Side-chain swaps in a minibinder against a bacterial cytochrome c domain

The target was a bacterial protein containing a cytochrome c domain. The site combined helices and loops, with nonpolar side chains lying among acidic and basic ones.

Target sequence: MLRASTILCGFVLLAGPAAAQTARAPVQVDACAPCHGLDGIAKDVEVPHLAGQNVVYLLNQLKAFRTGKRPHKEMRYMSRHMTEQDFEALAEYYASLPRS

Starting binder, an 80-residue helical miniprotein: SPVTDAAYRRVLGTMRKMMMPILAEAAKGMTPEVREKAEIFLRMLKILRKNVAVADVTPEVREQVNGMISEFQESIRKNA

This is the structural model for those sequences.
């Protein structure tokens, strides 16, 4: 009984921290993950990794993309209708992810 | 991974919601602005295809991404 419970608790370790964190992705991440990945590890050479970046840096870059202060066609398109709350959720999520 | 698969199925739903307004705009006229939106969205789908190709997801998720690309390309072509 207790040994079976211990084994079941050990199964959490098989999922790994990255898989557990991506399972808790807020809904705002759905628009970003196609390019940046749910794990923040991009698979296209033109798309930067986001995993583990500084939360304030991510937040500031999202704001800069939205206003056009940082020019980028795709990121402006993606960020143009997002709220401050959306940016905070995105920045906190990706900043929390382990680097590969 | 059932967790990764479920997360990508949620992403696919969001992609469909984003796709519909672009197609609606394209049906009204392929202005330079609509063409740019369509190009950006298609690139996003192609990158998503790369991500799901290596992700621990079911073949159904990969098939849905391929189907979405084909559907989007055909719809845009019809309105060009």
């Amino acid at each position: 009984m207790l040994r079976a419970s211990t084994i079941l608790c050990g199964f959490v370790l098989l999922a790994g921290p990255a898989a557990a964190q991506t399972a808790r992705a807020p809904v705002q991440v759905d628009a970003c993950a196609p390019c940046h990945g749910l794990d923040g590890i991009a698979k296209d050479v033109e798309v930067p990794h986001l995993a583990g970046q500084n939360v304030v840096y991510l937040l500031n870059q999202l704001k800069a993309f939205r206003t056009g202060k940082r020019p980028h066609k795709e990121m402006r398109y993606m960020s143009r209708h997002m709220t401050e709350q959306d940016f905070e959720a995105l920045a906190e999520y990706y900043a929390s992810l382990p680097r590969s | 991974s059932p967790v990764t698969d479920a997360a990508y199925r949620r992403v696919l739903g969001t992609m469909r919601k984003m796709m519909m307004p672009i197609l609606a705009e394209a049906a009204k006229g392929m202005t330079p602005e609509v063409r740019e939106k369509a190009e950006i969205f298609l690139r996003m789908l192609k990158i998503l295809r790369k991500n799901v190709a290596v992700a621990d997801v079911t073949p159904e998720v990969r098939e849905q991404v391929n189907g979405m690309i084909s559907e989007f390309q055909e719809s845009i072509r019809k309105n060009a």

All structures and binding outcomes described here were predicted, and none was measured. Each step was built on, and compared with, the best design so far.

The first step, M44I/N51W, changed the binder's second helix, where Met44 touched target Pro34, Cys35 and Met78, and Asn51 hydrogen-bonded to the Pro34 backbone and touched target Lys43. The pair loosened the predicted hold and was dropped. Trp51 kept the hydrogen bond and covered more of the adjoining target loop, but Ile44 traded Cys35 and Met78 for target Tyr77, and binder Leu48 lost its backbone bond to Pro34. Either the branched isoleucine or the bulky indole may have unseated the helix.

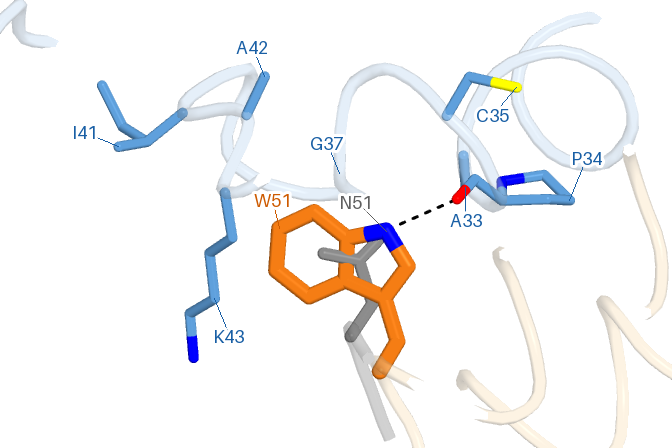
N51W near target Pro34, Gly37 and Lys43, with the old side chain gray, the new one orange and target residues blue. Dashes in these pictures mark polar contacts in a single prediction; the text goes by what most predictions agree on, which may be fewer bonds.

I40K replaced an isoleucine lying against target Lys73, Glu74 and Tyr77. Its computed effect on binding was detrimental, and Ile40 stayed. The variant could not be placed reliably; a positive charge may have been unwelcome beside Lys73, even with Glu74 nearby.

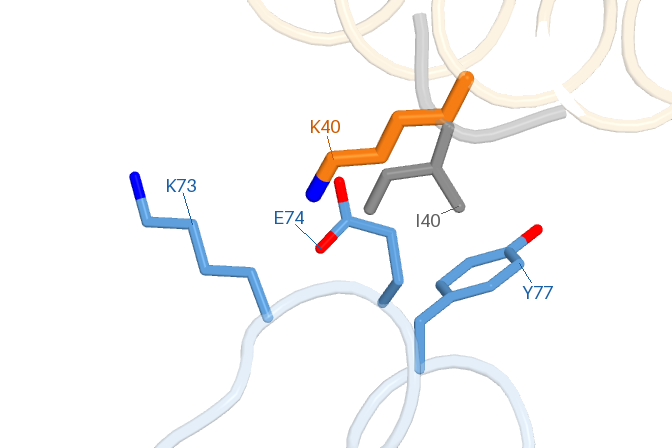
I40K beside target Lys73, Glu74 and Tyr77.

In F41L/I47Y, binder Phe41 had no steady target contact, while Ile47 touched target Cys35 and Asp44. Predicted affinity improved, and both swaps were carried forward. Tyr47 kept those partners and also reached target Val47, while Leu41 made no lasting contact. Wider coverage by the ring or altered packing within the binder could have helped, but the swaps were not separated.

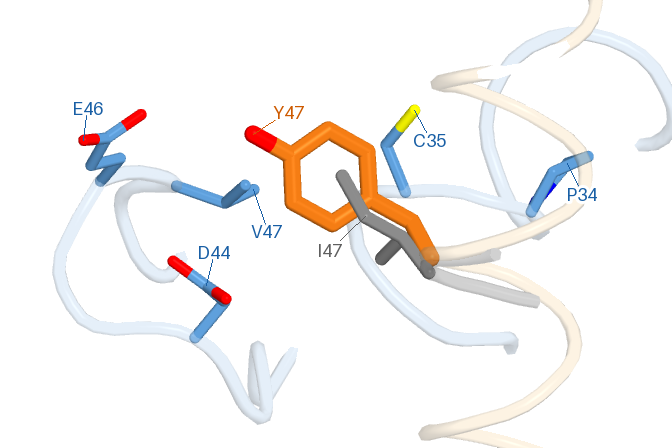
I47Y beside target Cys35, Asp44 and Val47.

R10Y/R43N/K50W/N51M replaced four polar residues. Binder Arg10, Arg43 and Lys50 formed salt bridges with target Asp30, Glu74 and Asp44, respectively, and Asn51 hydrogen-bonded to the target's backbone and its Lys43. The prediction was strongly unfavorable, and the set was discarded. No dependable pose emerged, plausibly because the acidic side chains had lost their positive partners.

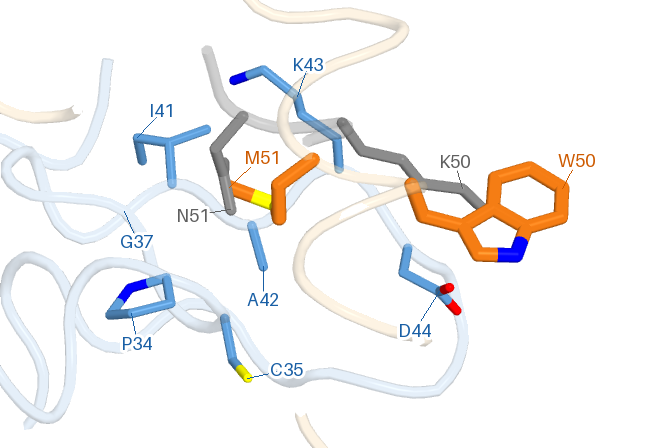
N51M and K50W near target Pro34, Lys43 and Asp44.

Y8F/V11K/M44F/L48F altered Tyr8, which met target Leu38; Val11, against target Asp30 and Pro34; Met44, against target Cys35 and Met78; and Leu48, also against Pro34. The modelled hold became far looser, and none was kept. The binding geometry was uncertain, but a new charge and two new rings may have crowded the patch around Pro34.

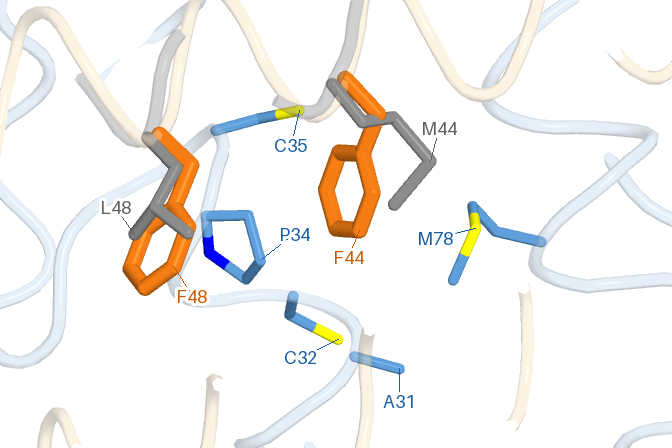
M44F and L48F, overlaid on the earlier design's pose, near target Pro34, Cys35 and Met78.

Next came R10E/M18W/L48F/K50H, at positions that contacted target Asp30, Met78, Pro34 and Asp44, respectively. The predicted effect was detrimental, so the best design so far stood. Trp18 added target Ala31, Phe48 kept the leucine's contacts, and His50 replaced a salt bridge with a hydrogen bond. Glu10 lost the arginine's bonds to the target backbone and put a negative charge near Asp30, a likely contributor.

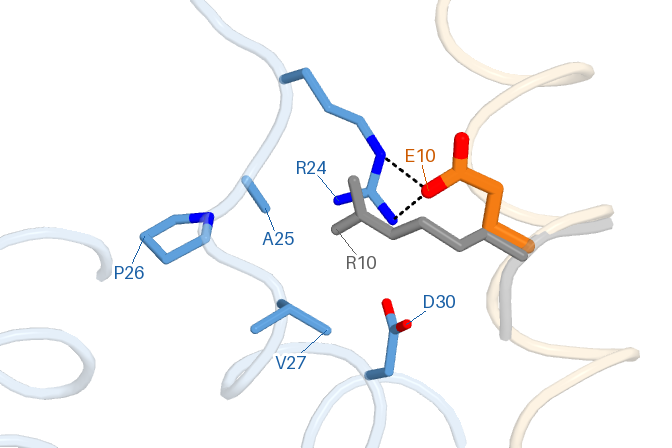
R10E beside target Ala25, Pro26 and Asp30.

R10W/M44L exchanged the arginine that bound target Asp30 and the Ala25 and Pro26 backbone, along with the methionine on target Cys35 and Met78. Expected affinity was severely compromised, and the pair was rejected. No reliable complex was obtained. Tryptophan cannot reproduce arginine's charged network, and leucine has less reach than methionine, so either could have been responsible.

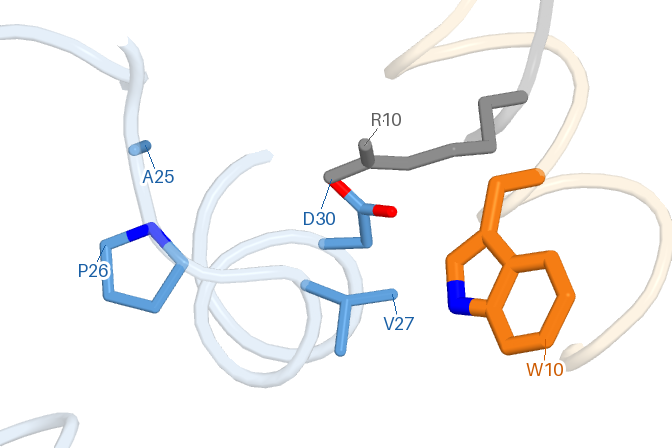
R10W beside target Ala25, Pro26 and Asp30.

P21K changed a first-helix proline that had no steady target contact. The predicted effect was essentially null, and the swap was not adopted. Lys21 found no stable partner either, which probably explained the indifference.

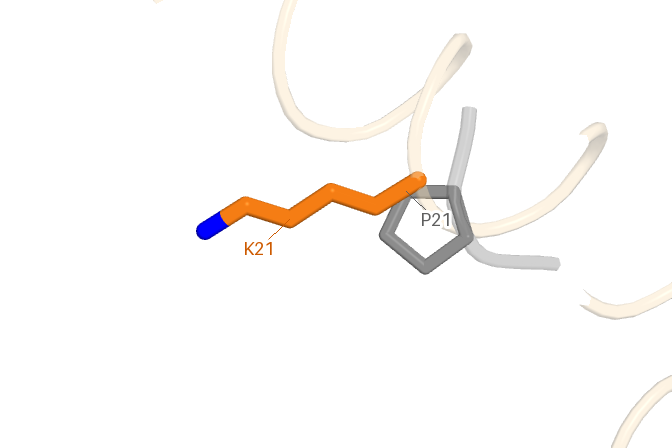
P21K, with no target residue close enough to be drawn.

Y8W replaced a tyrosine that rested on target Leu38 and hydrogen-bonded to its backbone. It tightened the predicted hold and joined the best design so far. Trp8 gave up the hydrogen bond but touched both Leu38 and target Ala33, which binder Val11 now also reached. Broader nonpolar contact apparently outweighed the lost bond.

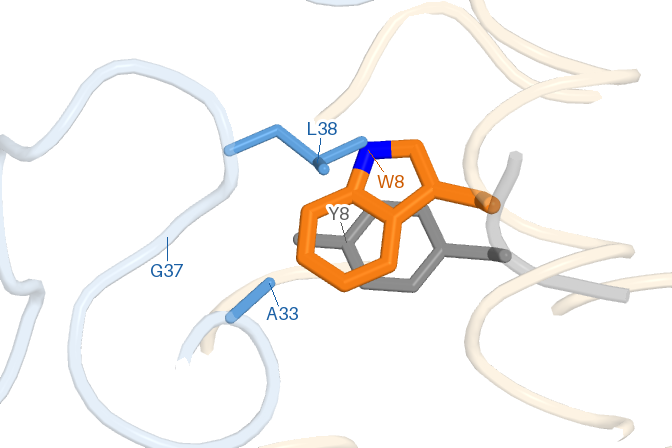
Y8W beside target Ala33, Gly37 and Leu38.

In P21K/M30I/N51Q/F72Y, only Asn51 had steadily engaged the target, bonding to its Lys43 and the backbone of Pro34 and Cys35. The computed effect was favorable, and all four swaps were carried forward. Gln51 kept the Lys43 bond, touched target Gly37 and bonded to the backbone of target Ile41 instead. The longer amide may have suited this loop, although the other swaps, still without steady contacts, could have acted through the binder's fold.

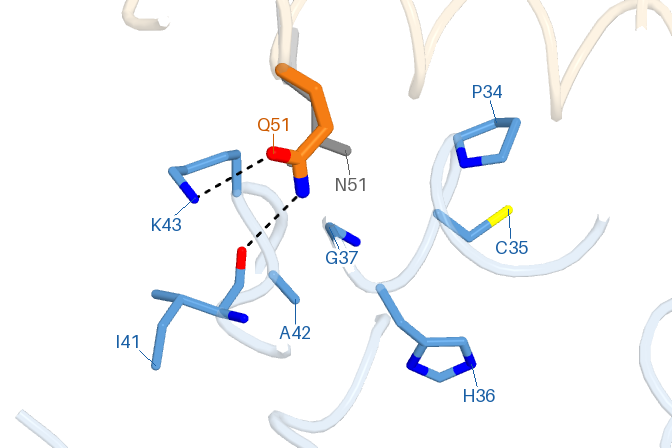
N51Q near target Gly37, Ile41 and Lys43.

V11M/M44Y/K50R/Q51M changed Val11 and Met44, which flanked target Pro34 and Cys35, and Lys50 and Gln51, which bonded to the target loop from Ile41 to Asp44. Predicted affinity fell sharply, and the set was dropped. Its placement was unreliable; crowding by larger side chains and loss of the amide were both plausible causes.

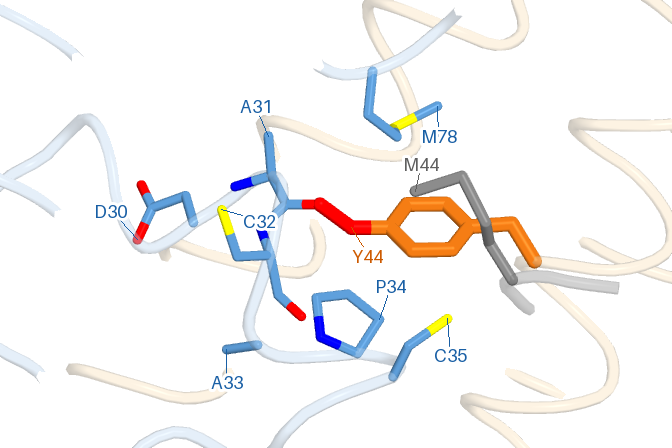
M44Y near target Pro34, Cys35 and Met78.

M15R replaced a methionine resting on target Pro34. The prediction was strongly unfavorable, and Met15 was retained. Arg15 still touched Pro34 and bonded to the backbone of target Ala31, but binder Arg10 and Thr14 lost hydrogen bonds to target Pro26 and Asp30, and binder Val11 left target Leu38. Accommodating the charged group seemingly disturbed the first helix.

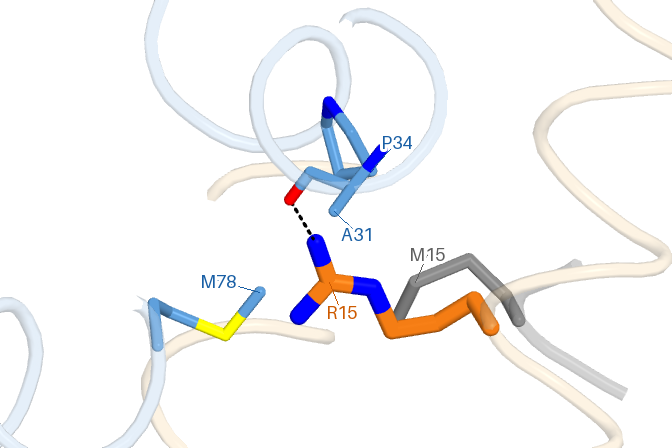
M15R beside target Ala31, Pro34 and Met78.

Q51L/V54E exchanged the glutamine bonded to target Ile41 and Lys43 and a valine touching that same lysine. The modelled hold was much looser, and neither swap was kept. Glu54 gained a salt bridge to Lys43, while Leu51 touched target Pro34, Cys35, Gly37 and Lys43 without hydrogen bonding. The new ion pair probably could not compensate for covering polar backbone with leucine.

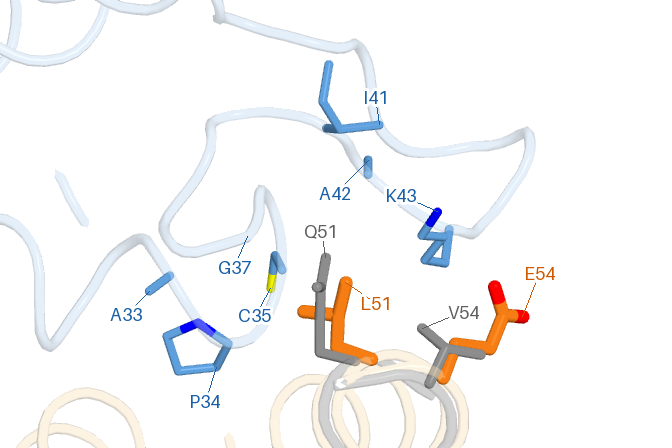
Q51L and V54E near target Pro34, Gly37 and Lys43.

M15E/I40K changed the methionine on target Pro34 and the isoleucine against target Glu74 and Tyr77. The computed effect was strongly detrimental, and both swaps were discarded. The binder's position could not be established. As with I40K alone and M15R, charged groups probably fitted poorly where nonpolar side chains had met the target.

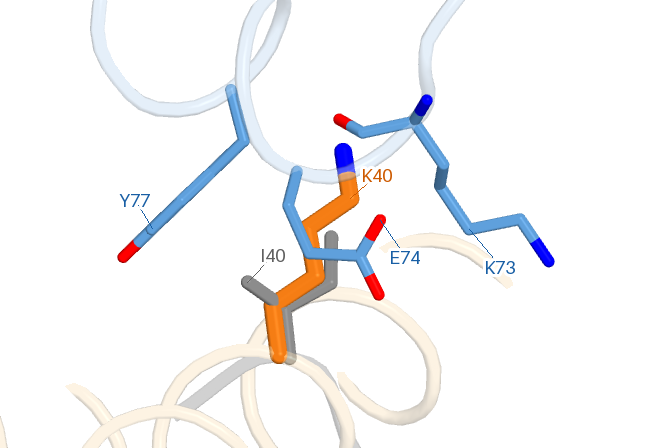
I40K, overlaid on the earlier design's pose, beside target Lys73, Glu74 and Tyr77.

Y47A replaced the tyrosine that touched target Cys35, Asp44 and Val47. Predicted affinity was roughly conserved, and Tyr47 stayed. Ala47 reached only Cys35, suggesting that the ring's extra contacts mattered little here and cautioning against crediting tyrosine for the gain from F41L/I47Y.

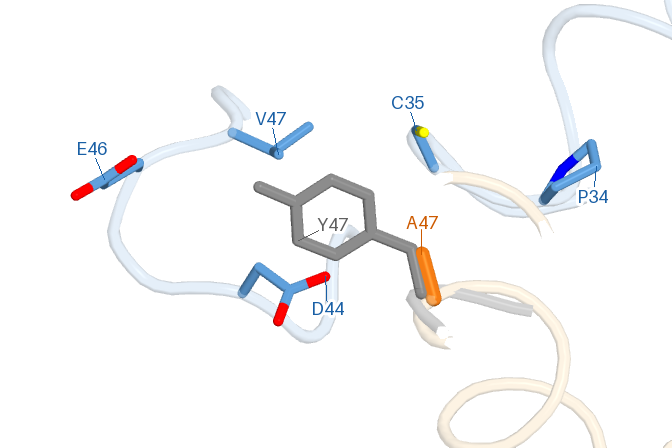
Y47A beside target Cys35, Asp44 and Val47.

A7R/Q51N changed an alanine that only grazed target Thr22 and Leu38, and the glutamine that engaged target Gly37, Ile41 and Lys43. The prediction was strongly unfavorable, and the pair was dropped. Asn51 resumed its earlier hydrogen bonds. Arg7 bound target Asp30 and the backbone of target Ala25 and Pro26, while binder Arg10 lost its bond to Pro26 and binder Thr14 its bond to Asp30. The two arginines may have competed for the same partners, although the shorter amide could also have contributed.

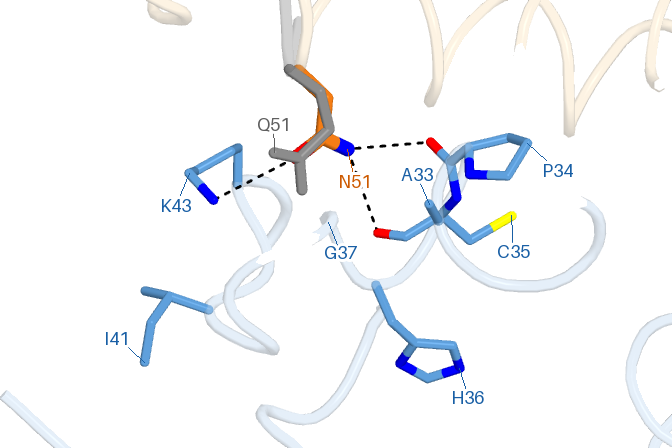
Q51N near target Pro34, Cys35 and Lys43.

The best design overall carried Y8W/P21K/M30I/F41L/I47Y/N51Q/F72Y. Its predicted binding was far better than that of the starting binder, and its interface was modelled with confidence.

Final binder: SPVTDAAWRRVLGTMRKMMMKILAEAAKGITPEVREKAEILLRMLKYLRKQVAVADVTPEVREQVNGMISEYQESIRKNA

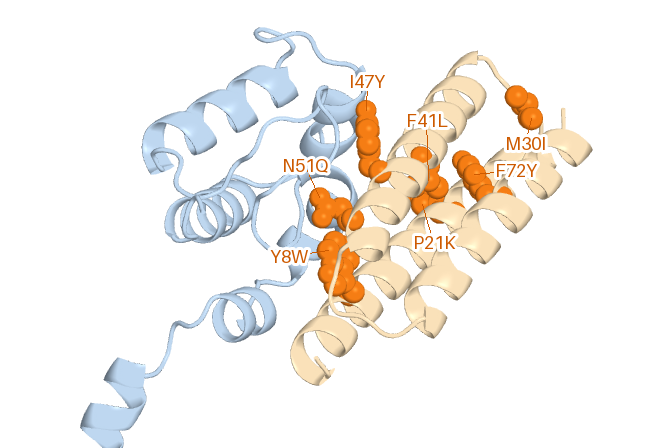
The whole final complex, with the target pale blue, the binder pale orange and the side chains that differ from the start as orange spheres.

Against this target, the predictions favored a nonpolar center, with binder Val11, Met15, Met44 and Leu48 surrounding target Pro34 and Cys35. Beside it, they favored a broad aromatic ring at position 8, over target Ala33 and Leu38, and isoleucine over lysine at position 40. The preferred designs kept positive side chains at 10, 43 and 50, facing target Asp30, Glu74 and Asp44, and a hydrogen-bonding amide at 51, while positions 21 and 47 appeared tolerant. The predictions most clearly disfavored the charges tried at 15 and 40. On the weaker evidence of combined swaps, they also argued against replacing Arg10 or Met44, putting a nonpolar side chain at 51, or adding a second arginine near target Asp30.